Q: What is the starting design, and how does it sit on its target?

A: It is an antibody Fv against mammalian NPC intracellular cholesterol transporter 2. Every structure and binding outcome here is predicted, not measured.

Target: MHKGQSYSVNVTFTSSTQSQSSKAVVHGIVMGVAIPFPIPEPDGCKSGISCPIEKDKTYSYLNKLPVKSEYPSIKLVVEWELKDDNDQRLFCWQIPVQIES

Starting heavy (HC, or VH) and light (LC, or VL) chains, each numbered sequentially: VH: EVKLVESGGGLVKPGGSLKLSCAASGFTINKSQISWVRQTPEKRLEWVVSILNGRVLDYLDSVKGRFTVSRDNARNILYLQMTSLRSEDTAMYFCARGYIDVPRDEMYYDVWGAGTSVTVSS VL: DVLMTQTPLSLPVSLGDQASISCRSSQTLLDVFGDTLLDWFLQKPGQSPKLLIYKVSNRYSGVPDRFSGSGSGTDFTLKISRVEAEDLGVYYCFQHLQLPLTFGGGTKLEIK

Backbone model:
């Protein structure tokens, strides 16, 4: 992934629970340590999901991963979680990423 | 030339404090992973702390709460503030760079300073 | 924590001998990119550690081809085909898959 670009993220999942809201929490995992990775739009309900979320219904989460110019050129695992009203995972997606100039 | 230079070591009594410096040239510390690694008198190498892009990744458990990393980006210097020092902290302290921003096909831990000596003794 | 066990602790040799140093990790060192993050360092007296081998078998720039690394899983080996005086010192294996970063206990290569 190159600095200064945004990359599309598309995750299809079936919810195990009903939820009024959804919140994305993103971490970069470096050497087994999870570091907060801020994203511009953490609201899953603004990211291709029609809330409220219904149990056993399939959704497509759509967002972008910004790779800022100030980021170090490293290899990491991006952990992308979407959480329900009770802070429980709706999905957890891990993506190996190499940040390049 | 990529270079790291440690300083600030010395003799201190148990319970005392020292502040070590790691001055970098030829690259920017705020975009790099830097680690402090110490070598005991028995010649064992022991990782102490790693910092990436201004964020501490973790500390060695035995130094948590006693050692703190800080930095001065304008001067390109990383600091290790050591407090409540113990005899077990006696070591040569190195700083080492954990990756190369360019080329991305990278040598890990290929740049080390010469070290600065810390002796904790009555 | 990943434990690194190095043998032997001391390896006396004559110049021109082949030398072999073993390192065992308590778990695999394979990352999600397919690289095994096991490196070897040489520390000569009075110096800082110098990188010799990275990712099991890759010689760092300027390292003579008499040095070779091998291994997989949890068992790794550094070999020196013909020991020269400049090769004397303490060899360390090292993992950087996860924190805490851990080193083997060292192997002192010395003259008989």
């Amino acid at each position: 992934m190159h600095k200064g670009q945004s990359y599309s993220v598309n995750v299809t999942f079936t919810s195990s629970t009903q939820s009024q809201s959804s919140k994305a929490v993103v971490h970069g995992i470096v050497m087994g340590v999870a570091i907060p990775f801020p994203i511009p739009e953490p609201d899953g309900c603004k990211s291709g999901i029609s809330c409220p979320i219904e149990k056993d219904k399939t959704y497509s989460y759509l967002n972008k991963l910004p790779v800022k110019s100030e980021y170090p050129s490293i290899k990491l695992v991006v952990e992308w979680e979407l959480k329900d009203d009770n802070d429980q995972r709706l999905f957890c997606w891990q993506i190996p990423v190499q940040i390049e100039s | 030339e990529v270079k790291l230079v440690e300083s600030g070591g010395g003799l201190v009594k148990p319970g005392g404090s020292l502040k070590l410096s790691c001055a970098a040239s030829g690259f920017t510390i705020n975009k790099s992973q830097i680690s402090w690694v110490r070598q005991t008198p028995e010649k064992r190498l022991e990782w102490v702390v790693s910092i990436l892009n201004g964020r501490v990744l973790d500390y060695l458990d035995s130094v948590k709460g006693r050692f703190t990393v800080s930095r001065d980006n304008a001067r390109n210097i990383l600091y290790l503030q050591m407090t409540s020092l113990r005899s077990e902290d006696t070591a040569m302290y190195f700083c080492a760079r954990g990756y190369i921003d360019v080329p991305r096909d990278e040598m890990y831990y290929d740049v080390w300073g010469a070290g600065t000596s810390v002796t904790v003794s009555s | 924590d990943v434990l690194m066990t190095q043998t032997p602790l001391s390896l006396p040799v004559s110049l021109g001998d082949q030398a072999s140093i073993s390192c065992r990790s308590s778990q695999t060192l394979l990352d999600v990119f397919g690289d095994t993050l096991l490196d070897w360092f040489l520390q000569k007296p009075g110096q800082s550690p110098k990188l010799l081998i990275y990712k099991v078998s890759n010689r760092y720039s300027g390292v003579p081809d008499r040095f070779s690394g091998s291994g997989s899983g949890t068992d790794f080996t550094l070999k020196i085909s013909r020991v020269e005086a400049e090769d004397l010192g303490v060899y360390y294996c090292f993992q950087h898959l996860q924190l805490p970063l851990t080193f083997g206990g060292g192997t002192k290569l010395e003259i008989k």

HC Gln33 and LC Leu99 meet target Met31, while CDR-H2 lies against target Val30, Ile35, Pro72 and Ile74. CDR-L1 covers target Pro96 and Val97, and its LC Asp35 forms a salt bridge with target Lys75. This design is the first baseline.

Q: What happens with HC Asp101 to Glu and LC Leu99 to Phe?

A: Predicted affinity decreases sharply. LC Leu99, in CDR-L3, nestles against target Met31 and Val33 and makes a backbone hydrogen bond to Met31, while HC Asp101, in CDR-H3, has no lasting contact. A rigid ring may fit poorly in the leucine's place, but the variant cannot be placed reliably.

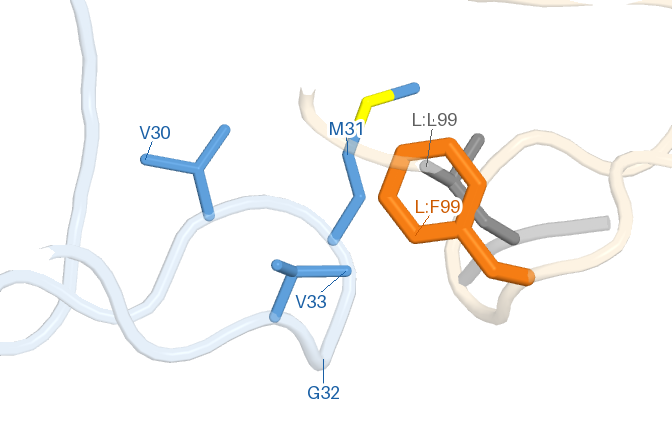
LC Leu99 to Phe, overlaid on the baseline pose near target Met31 and Val33, with the old side chain gray, the new one orange and target residues blue. Throughout, dashed lines are the polar contacts of just the one model drawn; the text counts only contacts that most of the models share.

Q: And HC Leu52 to Val with LC Phe33 to Leu?

A: This is a large predicted loss. HC Leu52, in CDR-H2, touches target Val30, Pro72 and Ile74; LC Phe33, in CDR-L1, covers target Lys75, Pro96 and Val97. Both swaps remove hydrophobic bulk, a plausible cause, though no dependable pose emerges.

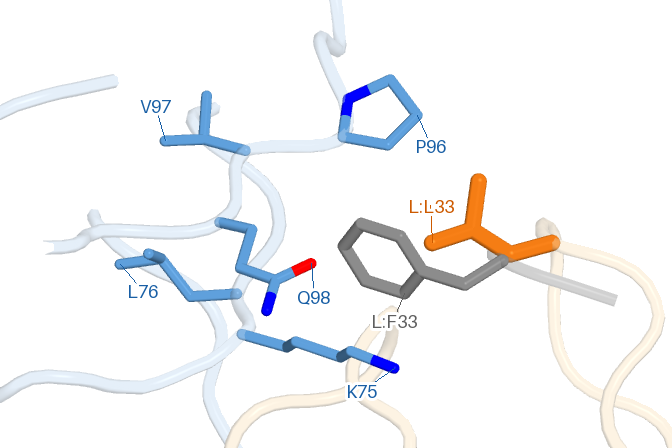
LC Phe33 to Leu, overlaid on the baseline pose near target Lys75, Pro96 and Val97.

Q: What about HC Leu57 to Val and LC Phe33 to Gln?

A: The modelled interaction gets much weaker. Valine shortens the CDR-H2 side chain resting on target Ile35, and glutamine replaces the CDR-L1 ring with a flexible polar group. Either could cost packing; the new arrangement is uncertain.

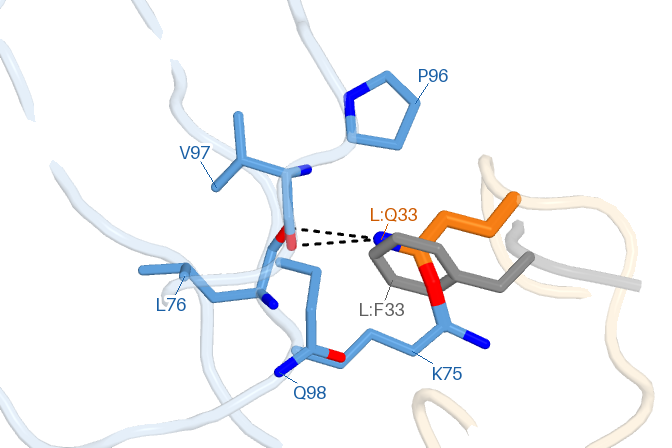
LC Phe33 to Gln, with target Lys75, Pro96 and Val97.

Q: How does HC Arg104 to Lys fare with LC Leu99 to Phe?

A: The pair is predicted to weaken binding greatly. HC Arg104, in CDR-H3, only grazes target Gln98, and lysine keeps its charge. There is no trustworthy pose to inspect, but suspicion falls on LC Phe99, shared with the first round.

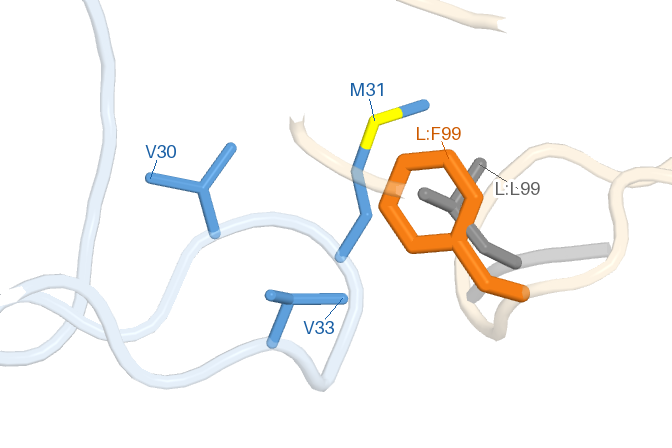
LC Leu99 to Phe, superimposed on the baseline pose beside target Val30, Met31 and Val33.

Q: What comes of HC Asp101 to Gly and LC Leu99 to Tyr?

A: Predicted affinity falls steeply, and the docking is unresolved. Tyrosine puts another ring at the leucine's site by target Met31, while glycine may loosen CDR-H3. Their effects cannot be separated.

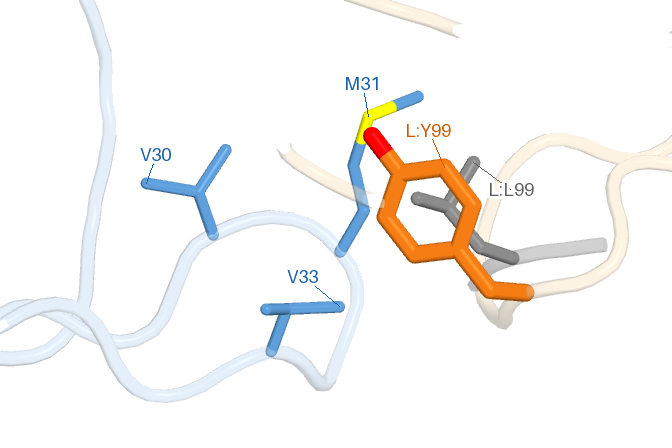
LC Leu99 to Tyr, overlaid on the baseline pose beside target Val30, Met31 and Val33.

Q: And HC Arg104 to Asn with LC Phe33 to Tyr?

A: Predicted binding is about unchanged, so the baseline stays. The pose shifts, and HC Asn104 gives up the faint touch on target Gln98. LC Tyr33 still lies on target Lys75 and Pro96, and it hydrogen-bonds to the backbone of target Leu76 and Val97. Keeping a ring seems to preserve the fit.

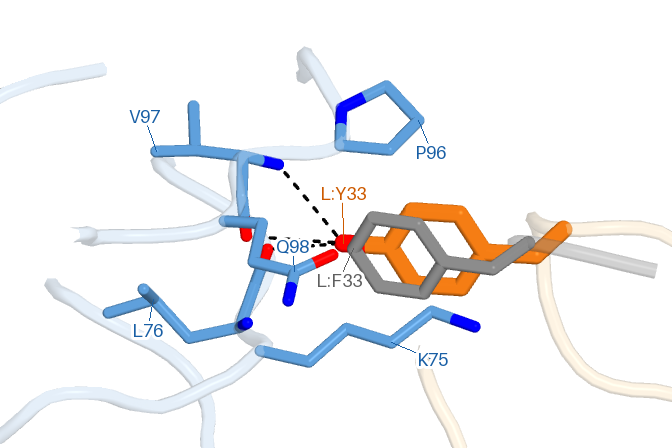
LC Phe33 to Tyr, with target Lys75, Leu76, Pro96 and Val97.

Q: What do HC Leu57 to Phe and HC Asp101 to Gly do?

A: They bring a large predicted loss, with no credible pose. Phenylalanine may be the wrong shape for the leucine's contact with target Ile35. However, HC Gly101 also appears in an earlier loss and could be responsible.

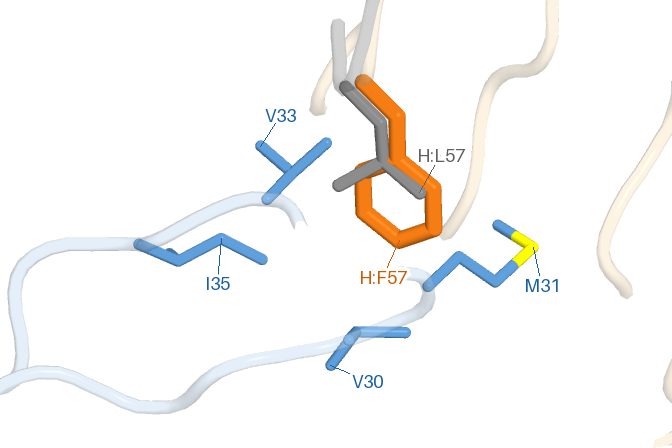
HC Leu57 to Phe, with target Val30, Met31, Val33 and Ile35.

Q: What about HC Gln33 to Thr and HC Asn53 to Phe?

A: Predicted affinity increases, and this becomes the baseline. In CDR-H2, HC Phe53 meets target Pro72 as the asparagine does, but offers a broad aromatic face, which generally suits proline. In CDR-H1, the shorter HC Thr33 lets go of target Met31; the pose shifts and HC Tyr108 reaches that methionine. Neither swap can claim the gain alone.

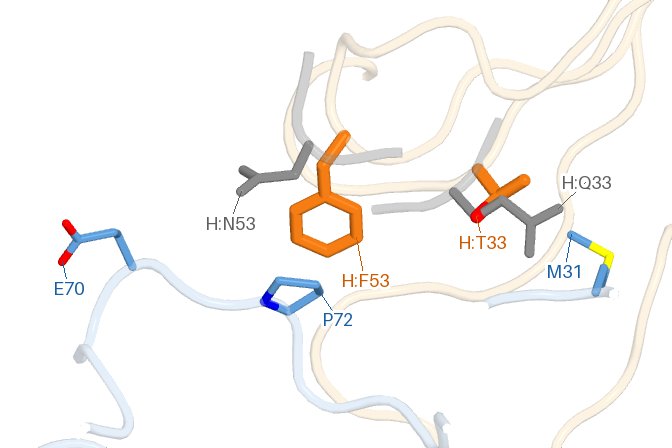
HC Asn53 to Phe and HC Gln33 to Thr, with target Met31, Glu70 and Pro72.

Q: How about HC Val56 to Ile and LC Tyr60 to Phe?

A: The modelled interaction stays much the same, and neither swap is kept. These CDR-H2 and CDR-L2 positions make no persistent target contact before or after, which probably explains it.

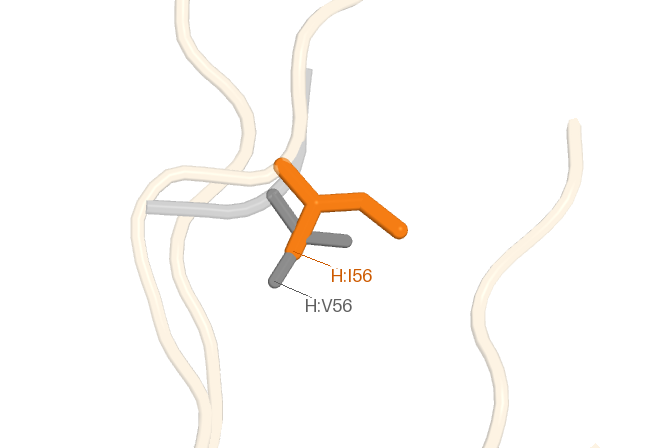
HC Val56 to Ile, with no target residue close enough to draw.

Q: And HC Gly98 to Phe with LC His96 to Asn?

A: There is no clear predicted change, so the baseline holds. HC Phe98, in CDR-H3, reaches target Met31, which glycine does not; LC position 96, in CDR-L3, only brushes it either way. HC Leu52 trades target Val30 for Pro72, and HC Ile100 and Val102 gain target Ile74 and Ser73, respectively. But HC Asp101 loses a salt bridge to target Lys3 and a hydrogen bond to the Ser73 backbone, both present in this baseline. The changes may cancel.

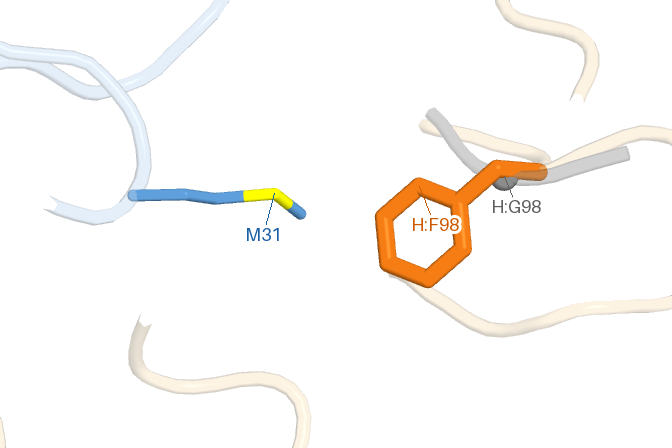
HC Gly98 to Phe, with target Met31.

Q: What follows from HC Pro103 to His and LC Val32 to Thr?

A: These are predicted to weaken binding. In CDR-L1, LC Thr32 keeps the valine's contact with target Pro96 and adds Val77, though it brings a hydroxyl to a nonpolar patch. In CDR-H3, HC His103 loses the proline's light touch on target Ser73, and HC Asp101 loses its bonds to target Lys3 and Ser73. The proline may help shape that loop.

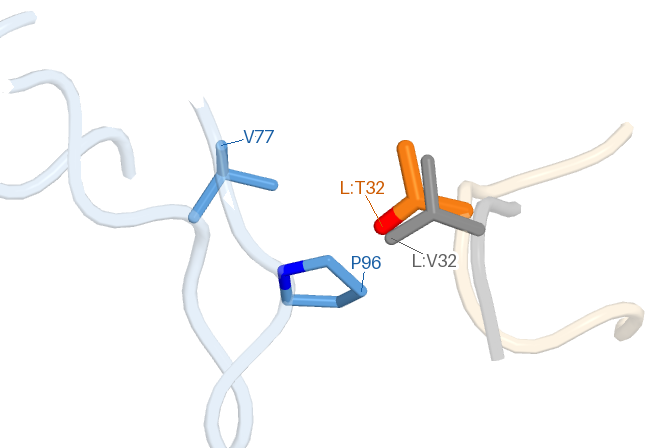
LC Val32 to Thr, with target Val77 and Pro96.

Q: And HC Pro103 to Ser with LC Val32 to Phe?

A: Predicted affinity decreases. The bulkier LC Phe32 leaves target Pro96 for Val77, and HC Ser103 is clear of the target. HC Val102 gains target Ile74 and Gln98, and HC Asp105 pairs with target Lys75. Meanwhile HC Leu52 loses target Ile74, and HC Asp101 loses target Lys3 and the Ser73 backbone. Both rounds alter the same positions, so either could be the sensitive one.

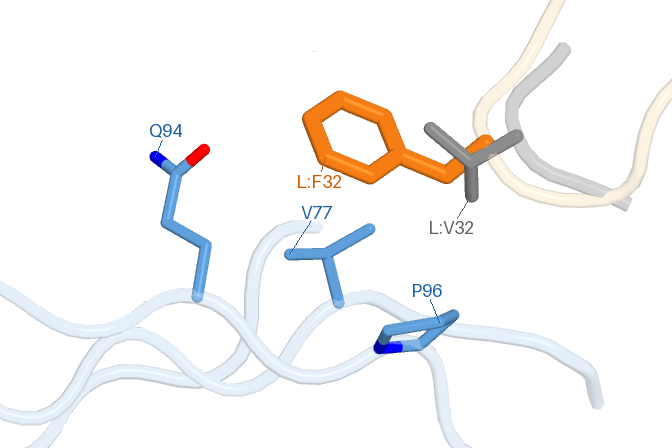
LC Val32 to Phe, with target Val77, Gln94 and Pro96.

Q: What happens with HC Thr33 to Phe and HC Gly98 to Phe?

A: The modelled interaction gets stronger, making this the baseline. Both rings settle against target Met31, which neither old residue holds, and methionine's sulfur-bearing side chain suits aromatic neighbours. The surrounding changes echo the earlier HC Phe98 round, including HC Asp101's lost bonds. Since that round is neutral, HC Phe33 may make the difference, alone or together with HC Phe98, although LC His96 is also retained this time.

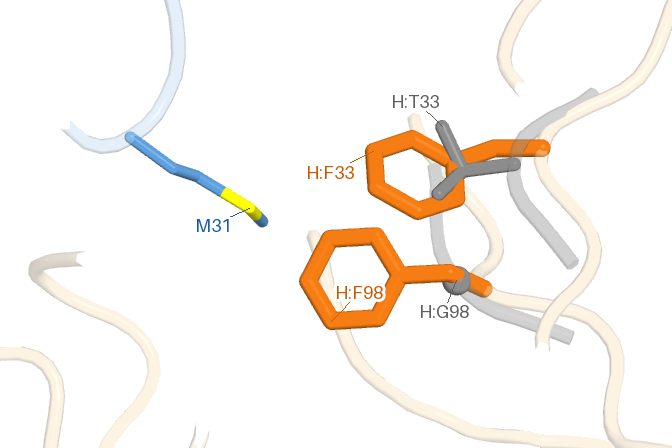
HC Thr33 to Phe and HC Gly98 to Phe, with target Met31.

Q: How do HC Phe53 to Tyr and LC Tyr60 to Phe compare?

A: Predicted affinity holds about level, and the baseline stays. Either ring at HC position 53 rests on target Pro72, so the hydroxyl seems to add little. LC position 60 remains out of contact.

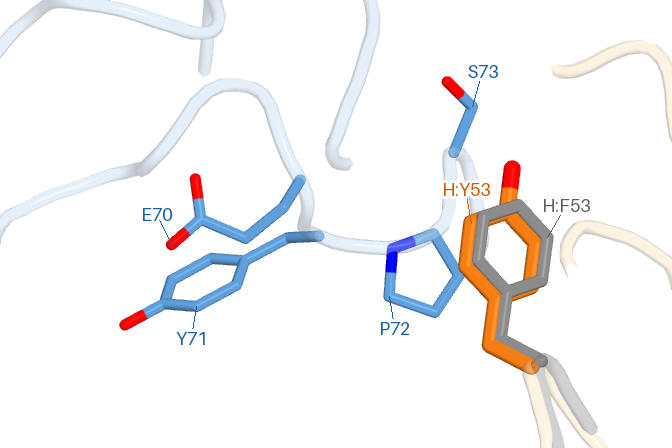
HC Phe53 to Tyr, with target Glu70, Tyr71, Pro72 and Ser73.

Q: What about HC Arg55 to Pro and LC Phe33 to Ala?

A: A large predicted loss results. In CDR-H2, proline gives up the arginine's contact with target Ile35. LC Phe33 by now spans target Lys75, Pro96, Val97 and Gln98, whereas alanine hardly reaches Lys75. HC Met107 and LC Asp31 pick up target Lys75, and LC Val32 gains target Val77, but these apparently cannot replace the lost packing.

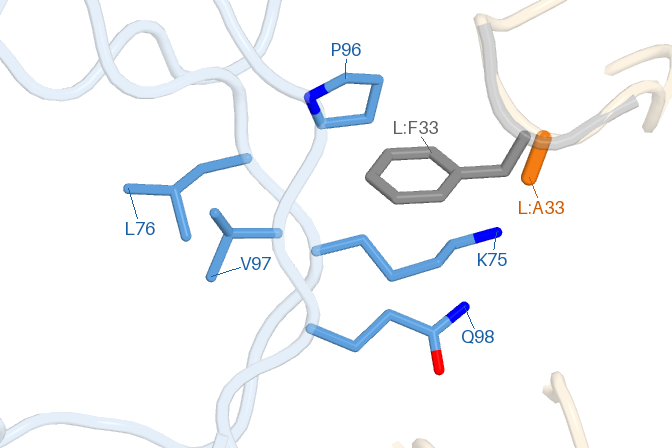
LC Phe33 to Ala, with target Lys75, Pro96, Val97 and Gln98.

Q: And HC Phe53 to Tyr with LC Leu99 to Tyr?

A: The swaps are predicted to weaken binding severely. HC Tyr53 keeps target Pro72 and appears harmless earlier, which points to LC Tyr99. That ring still touches target Met31 and Val33, but the backbone hydrogen bond is gone. LC Leu101 also loses target Met31, though LC Phe33 gains target Leu76. The ring may keep CDR-L3 from seating closely, consistent with every aromatic tried there.

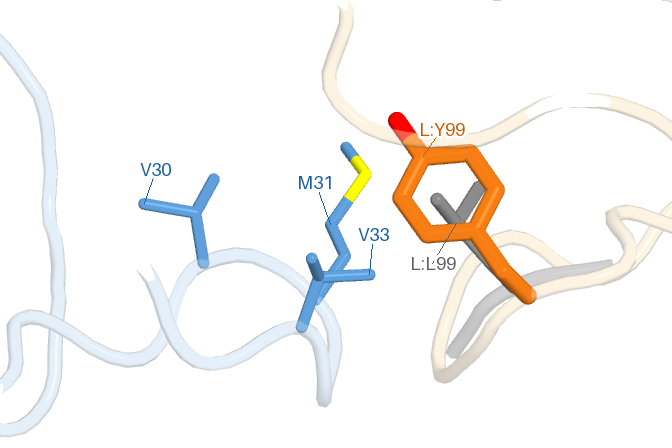
LC Leu99 to Tyr, with target Val30, Met31 and Val33.

Q: What comes of HC Phe33 to Trp and LC Leu101 to Asp?

A: The modelled interaction gets weaker. HC Trp33 keeps target Met31 and adds Val30, and LC His96 closes on Met31, but HC Leu52 loses target Ile74. In CDR-L3, LC Asp101 scarcely touches the methionine that leucine packs against. A charge beside this hydrophobic residue is a plausible cost, though the larger ring may contribute.

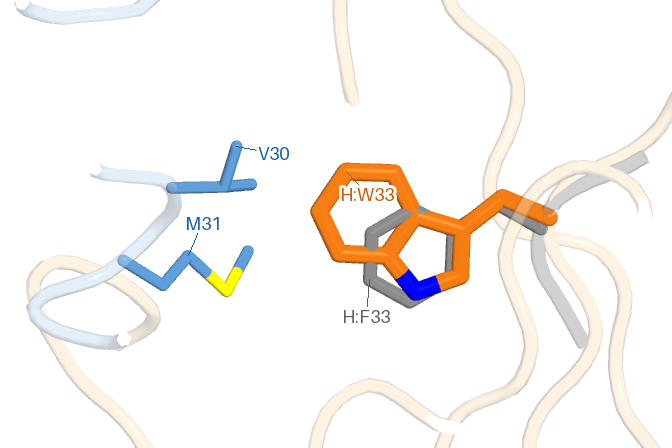
HC Phe33 to Trp, with target Val30 and Met31.

Q: And HC Phe53 to Tyr with LC His96 to Asn?

A: Predicted binding is essentially unchanged, and neither swap is kept. The HC ring stays on target Pro72, and LC Asn96, like histidine, only skims target Met31, so the interface has little to gain or lose.

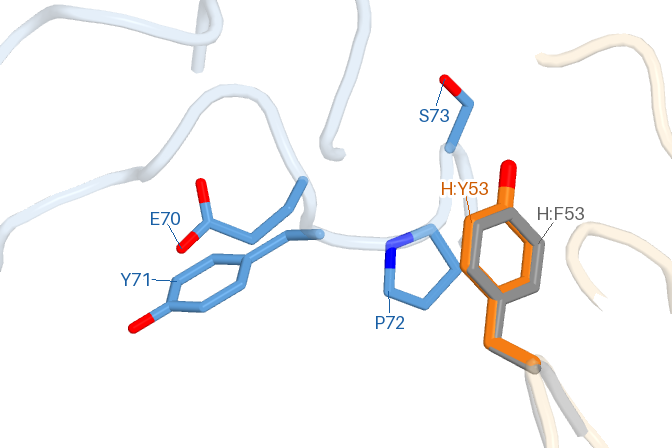
HC Phe53 to Tyr, beside target Glu70, Tyr71, Pro72 and Ser73.

Q: Which design is best overall?

A: It is the baseline carrying HC Gln33 to Phe, by way of Thr, HC Asn53 to Phe and HC Gly98 to Phe. Its predicted affinity is far above the start's, and its interface is modelled with confidence.

Final sequences: VH: EVKLVESGGGLVKPGGSLKLSCAASGFTINKSFISWVRQTPEKRLEWVVSILFGRVLDYLDSVKGRFTVSRDNARNILYLQMTSLRSEDTAMYFCARFYIDVPRDEMYYDVWGAGTSVTVSS VL: DVLMTQTPLSLPVSLGDQASISCRSSQTLLDVFGDTLLDWFLQKPGQSPKLLIYKVSNRYSGVPDRFSGSGSGTDFTLKISRVEAEDLGVYYCFQHLQLPLTFGGGTKLEIK

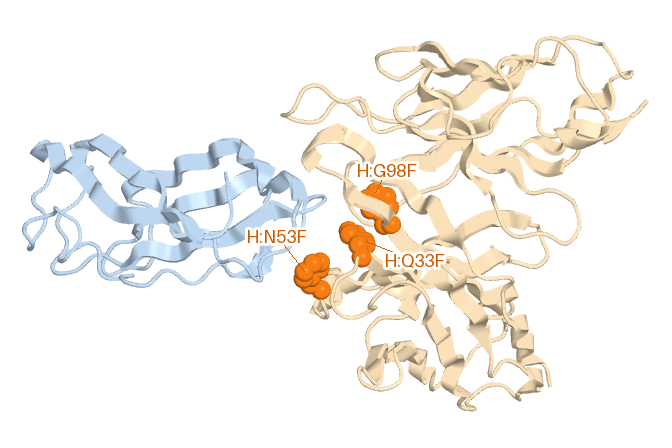
The whole final complex, with the target pale blue, the binder pale orange and side chains that differ from the start as orange spheres.

Q: What does this target want from a binder?

A: The predictions favor a hydrophobic enclosure for target Met31, built from HC Phe33 and Phe98 and LC Leu99 and Leu101, with LC Leu99's backbone hydrogen bond intact. They favor Phe or Tyr at HC position 53 against target Pro72, and at LC position 33 over target Lys75 and Pro96.

Around these, the best model has HC Leu52, Ile100 and Val102 on target Ile74, HC Arg55 and Leu57 on target Ile35, and LC Val32 on target Pro96. Acidic HC Asp105 and LC Asp35 pair with target Lys75.

The predictions disfavor rings at LC position 99 and smaller, nonaromatic residues at LC position 33. More tentatively, they argue against a charge at LC position 101, and against replacing HC Pro103, LC Val32 or the CDR-H2 residues at HC positions 52, 55 and 57. Because the swaps come in pairs, the patterns that recur are the safest guides.